Substitutions in a minibinder for the FaeA-like protein

The starting design is a three-helix minibinder of 77 residues, modelled with its second helix lying across the target, the FaeA-like protein of Enterobacteriaceae.

Target sequence: MRSQPDCYEKIIRFMEERNASISPLKTREIADGCEMSVYLALYYLRELHRQHIVEPDRSGKGSAIYWHLVN

Starting design: EIFEERIKREIRRILRELGTYSPEMEDKGLDLFEEVQDRFYERNGVEAEGEKELERIGNENLDIIERDLREAIEENQ

Folding the sequences together gives this model.
Amino acid sequence: MRSQPDCYEKIIRFMEERNASISPLKTREIADGCEMSVYLALYYLRELHRQHIVEPDRSGKGSAIYWHLVN
Amino acid sequence: EIFEERIKREIRRILRELGTYSPEMEDKGLDLFEEVQDRFYERNGVEAEGEKELERIGNENLDIIERDLREAIEENQ
Repeated sequence: MRSQPDCYEKIIRFMEERNASISPLKTREIADGCEMSVYLALYYLRELHRQHIVEPDRSGKGSAIYWHLVN
Repeated sequence: EIFEERIKREIRRILRELGTYSPEMEDKGLDLFEEVQDRFYERNGVEAEGEKELERIGNENLDIIERDLREAIEENQ
């Protein structure tokens, strides 16, 4: 049974593999790459944001949320 | 998976009812769905002890989520 830390690590590892500090990723891309639903991925990304590990880019109303790793 | 497939069908249904369906508008609807989920998490202070509990919360609130999704799509026509 997977714990919450494992889900956080999957997201961070995926984002590192895709160089997300330079090339931001959509929530849906992260979800697909980590084999989780967008619903779950968004929850964990919001938690990582509270920990200052990722930052969202909401460039406009109705636009996809893009995420990048914080250096 | 089943949750997201249901949402995709609902987006298509809403767009067809509005007469604005296209693959591009469906993709936009998925972006709007992310905003609906983001607001859902913020408003309800969702805290879950794992994936199973988190998915249960989403499924238990599906009617609210779909209502907000319809509103968001209608506002973006």

Acidic side chains on the binder's helix 2 face the target's Arg28, Arg46 and Arg58. Parts of all three helices, with the loop between helices 2 and 3, gather around the target's Tyr39, Leu40 and Tyr43. Every structure and outcome here is computed, and none is measured. Each candidate is made from and compared with the working design, the best so far, and substitutions are always in the binder.

1. What happens if we change aspartate 31 to lysine and asparagine 76 to aspartate? Asp31, on helix 2, forms a salt bridge with target Arg28 and rests against Ser63 and Ala64, while Asn76, on helix 3, has no lasting contact. Prediction: The effect is strongly negative, and the binder cannot be placed reliably. Lysine probably repels Arg28, though the substitutions are not tested separately.

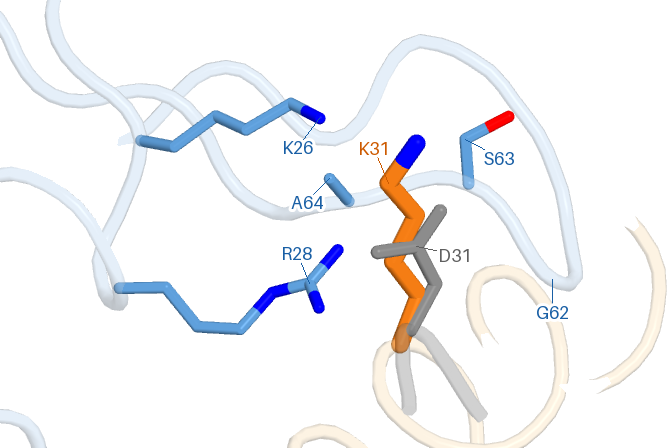
Aspartate 31 to lysine, overlaid on the earlier pose, with the old side chain gray, the new one orange and target residues, including Arg28, Ser63 and Ala64, blue. The close-ups each come from a single predicted structure, whose polar contacts are dashed; the text goes by what most predictions agree on, which may be fewer bonds.

2. What about glutamate 34 to asparagine? From helix 2, Glu34 hydrogen-bonds to the target's Thr27 and the backbone of its Ile65. Prediction: This is computed to be highly unfavorable. No dependable pose emerges, perhaps because a shorter, neutral side chain cannot span the same partners.

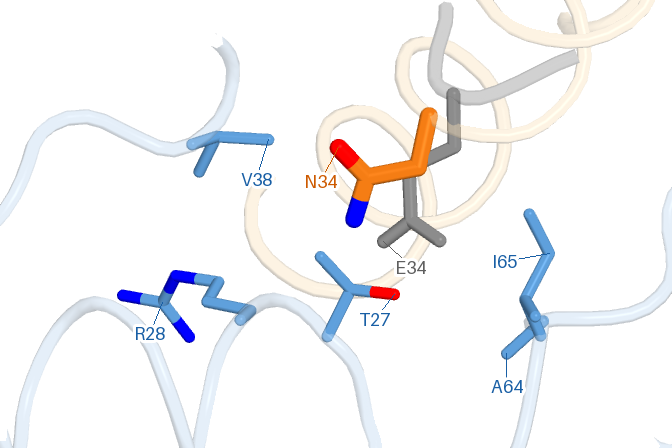
Glutamate 34 to asparagine, near target Thr27, Arg28 and Ile65.

3. How does aspartate 38 to tyrosine fare alongside valine 46 to tyrosine? Asp38, on helix 2, pairs with target Arg46 and Arg58, and the loop's Val46 touches target Tyr43. Prediction: The effect is negative, with the binder's placement uncertain. Either ring might be too bulky for its site.

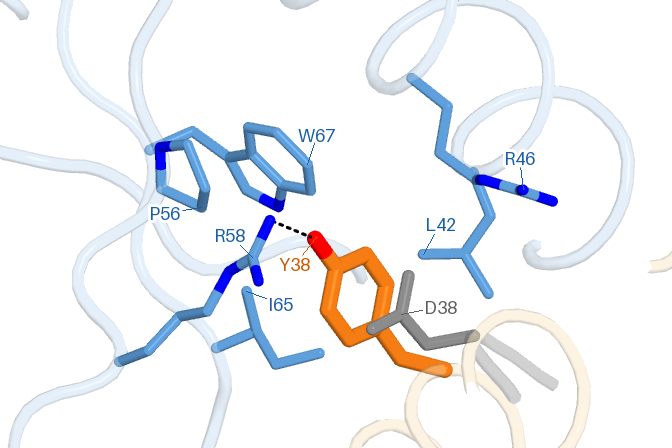
Aspartate 38 to tyrosine, among target Arg46, Arg58 and Trp67.

4. What follows from alanine 48 to histidine? This loop residue hydrogen-bonds through its backbone to target Tyr43. Prediction: The candidate is computed to be unfavorable and has no well-defined pose. A larger side chain may disturb the loop shape that presents that backbone.

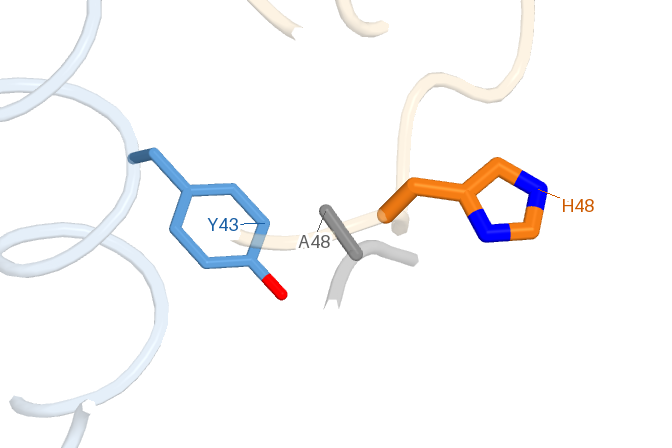
Alanine 48 to histidine, beside target Tyr43.

5. And aspartate 38 to methionine, replacing the side chain that forms salt bridges with target Arg46 and Arg58? Prediction: The effect is strongly positive, and this becomes the working design. Met38 nestles against the target's Arg46, Arg58, Ile65 and Trp67. Binder Glu35 gains a salt bridge to target Arg58, although binder Gly58 loses its hydrogen bond to target Tyr39. A flexible, nonpolar chain probably suits a pocket lined by hydrophobic residues and the arginines' hydrocarbon stems.

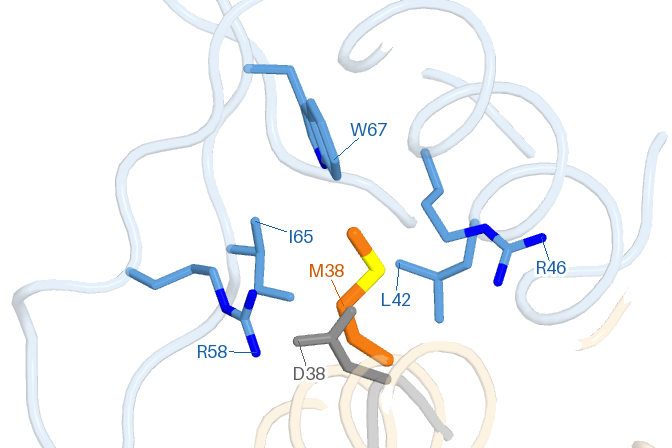
Aspartate 38 to methionine, among target Arg46, Arg58, Ile65 and Trp67.

6. What does glutamate 4 to methionine do on helix 1? In the working design, Glu4 lies against target Ser37. Prediction: It is computed to be favorable and is carried forward with Met38. Met4 contacts target Tyr39, whose ring likely suits a sulfur-containing, nonpolar neighbor. Elsewhere, binder Glu34 gives up a salt bridge to target Arg28.

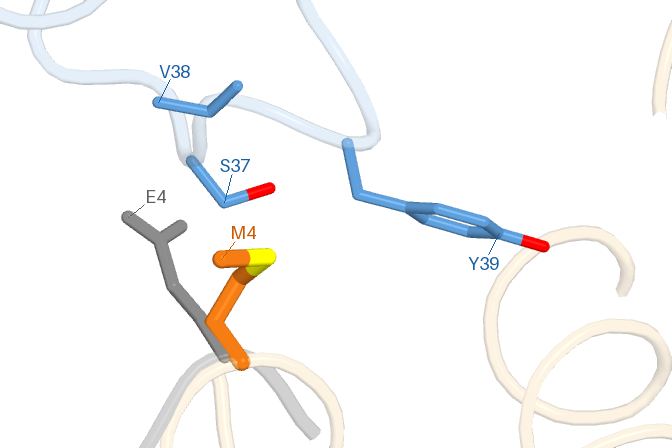
Glutamate 4 to methionine, by target Ser37, Val38 and Tyr39.

7. What would you expect from glutamate 51 to tyrosine? Glu51, on helix 3, leans on target Leu40. Prediction: A large negative effect results, and no trustworthy pose is found. A rigid ring may not fit where the flexible glutamate does.

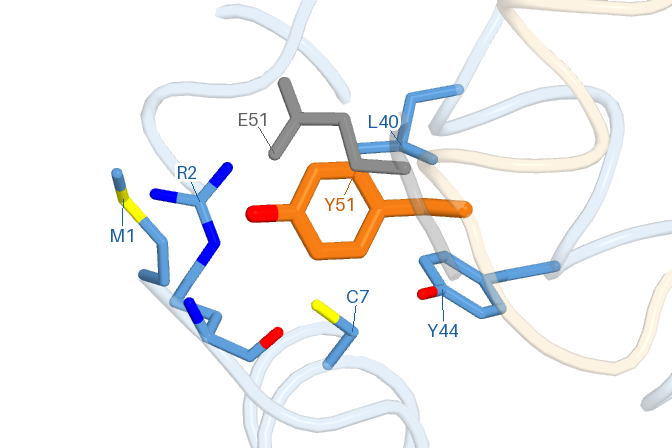
Glutamate 51 to tyrosine, overlaid on the earlier pose near target Met1, Leu40 and Tyr44.

8. How about glutamate 49 to isoleucine, at a loop position that only grazes target Gln4? Prediction: The substitution is computed to be unfavorable. Ile49 is just as peripheral. Binder Val46 gains contact with target Tyr43, while binder Glu34 and Met38 lose touch with target Ala64 and Ile65, respectively. The cost may be indirect, since the local contacts do not explain it.

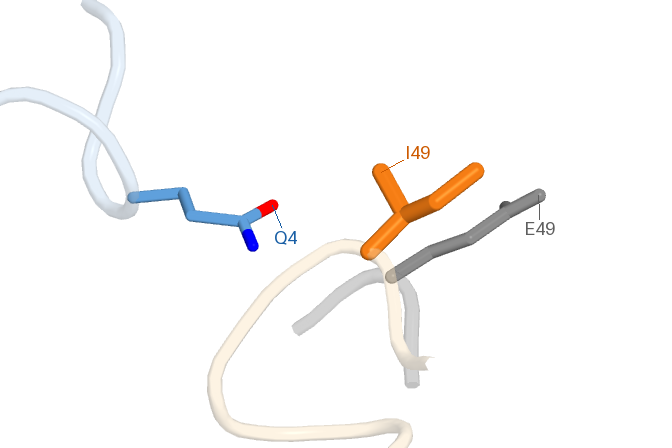
Glutamate 49 to isoleucine, with target Gln4.

9. Where does glutamine 37 to leucine lead? Gln37, on helix 2, sits against target Leu42. Prediction: The effect is negative. Leu37 touches both Tyr39 and Leu42 of the target, and new polar bonds appear elsewhere, though binder Glu34 leaves target Ala64. These contacts offer no clear reason for the result.

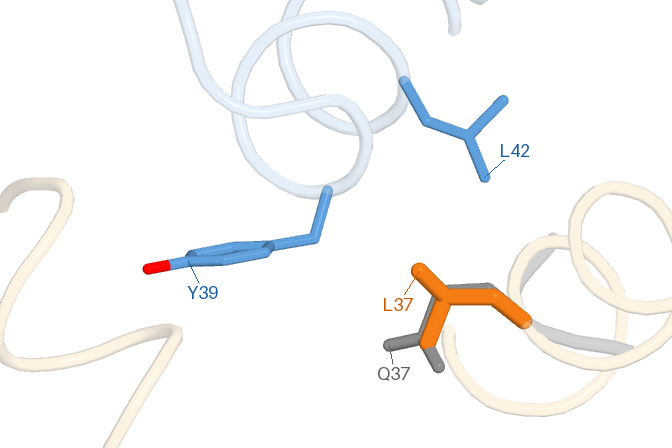
Glutamine 37 to leucine, beside target Tyr39 and Leu42.

10. What comes of leucine 54 to isoleucine? From helix 3, Leu54 meets target Tyr39, Leu40 and Tyr43. Prediction: The change is computed to be roughly neutral, so Leu54 stays. Ile54 keeps those partners and adds target Tyr44 and a backbone hydrogen bond to Tyr39, while binder Met38 loses target Ile65. Either isomer seems able to cover this hydrophobic patch.

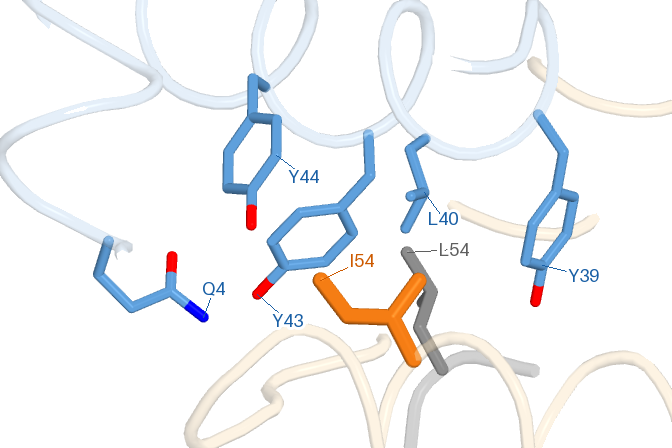
Leucine 54 to isoleucine, among target Tyr39, Leu40, Tyr43 and Tyr44.

11. What if we change glutamate 35 to glutamine? On helix 2, Glu35 now makes a salt bridge with target Arg58. Prediction: The effect is negative. Gln35 instead hydrogen-bonds to the backbone of target Ser63 and touches Ile65. Because size hardly changes, the charge is probably what matters.

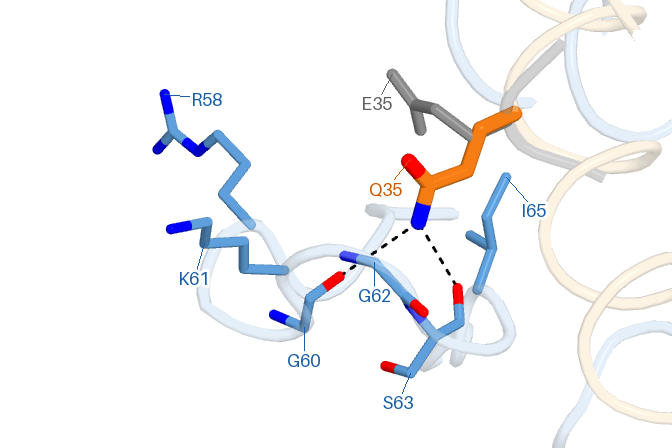
Glutamate 35 to glutamine, near target Arg58, Ser63 and Ile65.

12. How does the loop respond to alanine 48 to threonine? The backbone of Ala48 now hydrogen-bonds to target Gln4 and Tyr43. Prediction: This is computed to be very unfavorable, leaving the pose unresolved. Taken with histidine, it suggests that the loop has little tolerance here for anything larger than alanine.

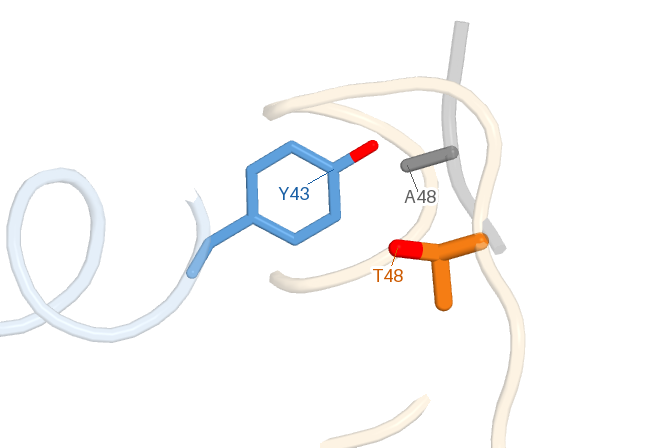
Alanine 48 to threonine, beside target Tyr43.

13. What about methionine 4 to phenylalanine, where Met4 rests on target Tyr39? Prediction: The effect is strongly negative, and the binder has no convincing placement. Methionine's advantage apparently depends on a slim, flexible shape as well as on being nonpolar.

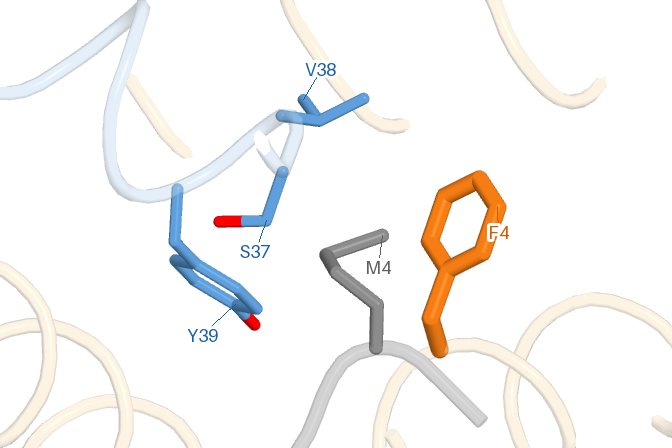
Methionine 4 to phenylalanine, by target Ser37, Val38 and Tyr39.

14. What does glutamate 49 to serine bring? Glu49 merely brushes target Gln4. Prediction: It is computed to be highly unfavorable. Ser49 also makes scant contact. Binder Gln37 gains a hydrogen bond to the backbone of target Tyr39, but helix 2 loses its Glu35 salt bridge to target Arg58 and some packing against Ala64 and Ile65. Given the isoleucine result too, glutamate may support the loop's shape or the binder's charge balance.

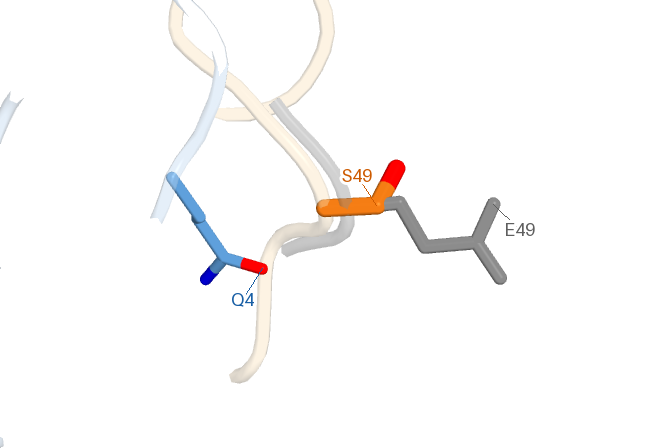
Glutamate 49 to serine, with target Gln4.

15. What happens when glutamate 34 to leucine accompanies leucine 54 to asparagine? Glu34 bonds to target Thr27 and the Ile65 backbone and touches Ala64, while Leu54 covers target Tyr39, Leu40 and Tyr43. Prediction: Together they have a large negative effect. Leu34 touches target Thr27 and Val38 without hydrogen bonding, and Asn54 retains only target Tyr39. Binder Tyr41 also loses its bond to that tyrosine's backbone. Lost polar bonds and lost hydrophobic cover could both contribute.

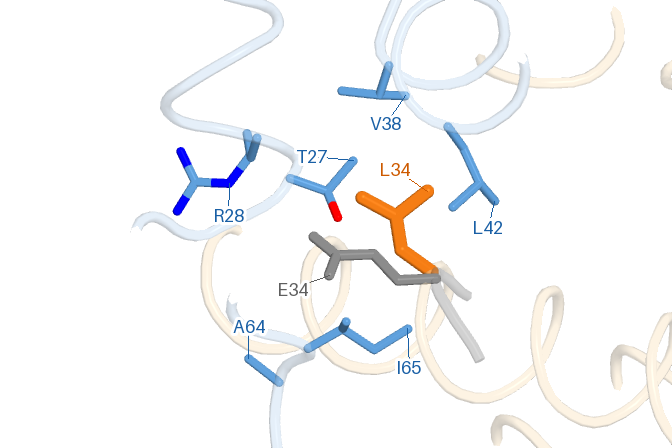
Glutamate 34 to leucine, near target Thr27, Val38 and Ile65.

16. And glutamate 34 to asparagine together with glutamine 37 to histidine? Glu34 engages target Thr27, Ala64 and Ile65, and Gln37 adjoins target Leu42. Prediction: The pair is computed to be strongly unfavorable. The binder shifts, with Asn34 bonding to the backbone of target Val38 and Tyr39. His37 contacts that tyrosine, while binder Phe3 and Met4 leave it. Losing Glu34 plausibly loosens the original alignment, in keeping with candidate 2, though histidine may share the blame.

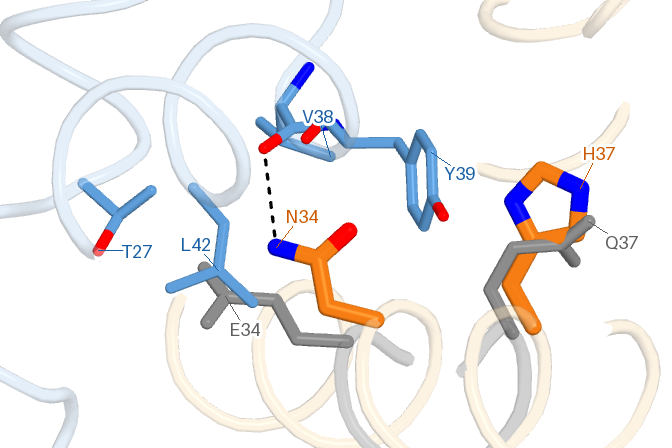
Glutamate 34 to asparagine and glutamine 37 to histidine, with the old binder overlaid on the new pose near target Thr27, Val38, Tyr39 and Leu42.

17. What do we get from glutamate 47 to lysine with glutamate 66 to valine? The binder's Glu47, in the loop, forms a salt bridge with target Arg50 but lies near the target's own Glu47. Binder Glu66, on helix 3, has no persistent contact. Prediction: The effect is positive, and both substitutions enter the working design. Lys47 only skims target Tyr43 and Arg50, and Val66 stays off the interface. Binder Glu34 and Val46 gain target Leu42 and Tyr43, respectively, while binder Met38 loses target Ile65. Relief of repulsion between the glutamates may help, but neither substitution can be credited alone.

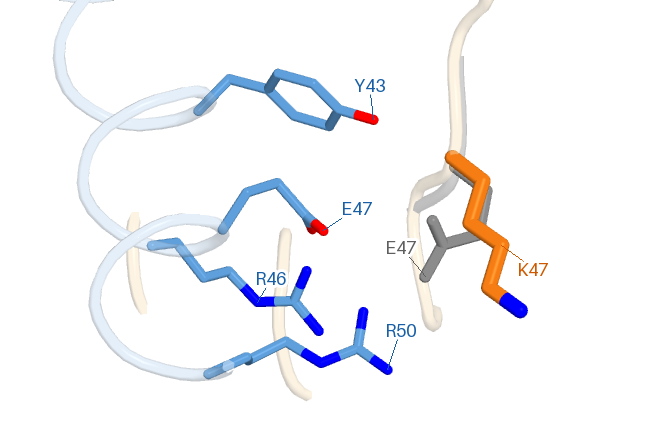
Glutamate 47 to lysine, near target Tyr43, Glu47 and Arg50.

The best design overall is candidate 17, carrying Met4, Met38, Lys47 and Val66. It is computed to be far more favorable than the start, with a confidently predicted interface.

Final design: EIFMERIKREIRRILRELGTYSPEMEDKGLDLFEEVQMRFYERNGVKAEGEKELERIGNENLDIIVRDLREAIEENQ

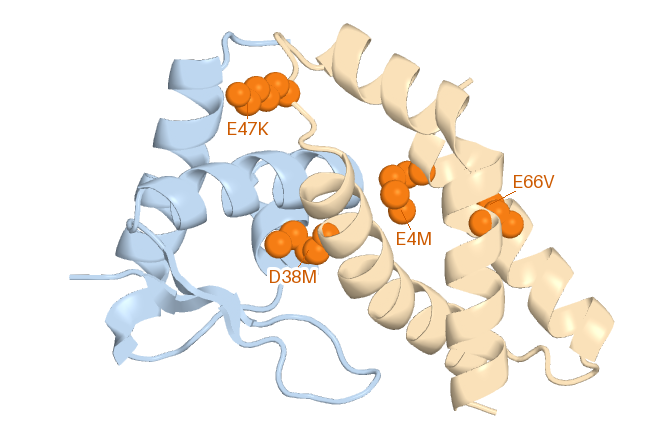
The whole final complex, with the target pale blue, the binder pale orange and side chains that differ from the start as orange spheres.

So what does this target want from a binder? Along helix 2, the predictions favor glutamate at 34 to reach target Thr27 and the Ile65 backbone, a negative charge at 35 for target Arg58, and probably aspartate at 31 for target Arg28. At 38, the site of the largest predicted gain, they prefer flexible, nonpolar methionine against target Trp67 and the neighboring arginines, even over an aspartate that makes salt bridges.

Around the target's Tyr39, Leu40 and Tyr43, they favor methionine at binder position 4, glutamine over leucine at 37, and leucine or isoleucine at 54. Binder Phe3 and Tyr41 also cover this patch, though neither is varied. In the loop they favor small Ala48 and acidic Glu49, with Lys47 supported only in company with Val66 on helix 3. They argue against aromatic rings at 4 and 51, larger side chains at 48, and giving up the glutamates at 34, 35 and 49.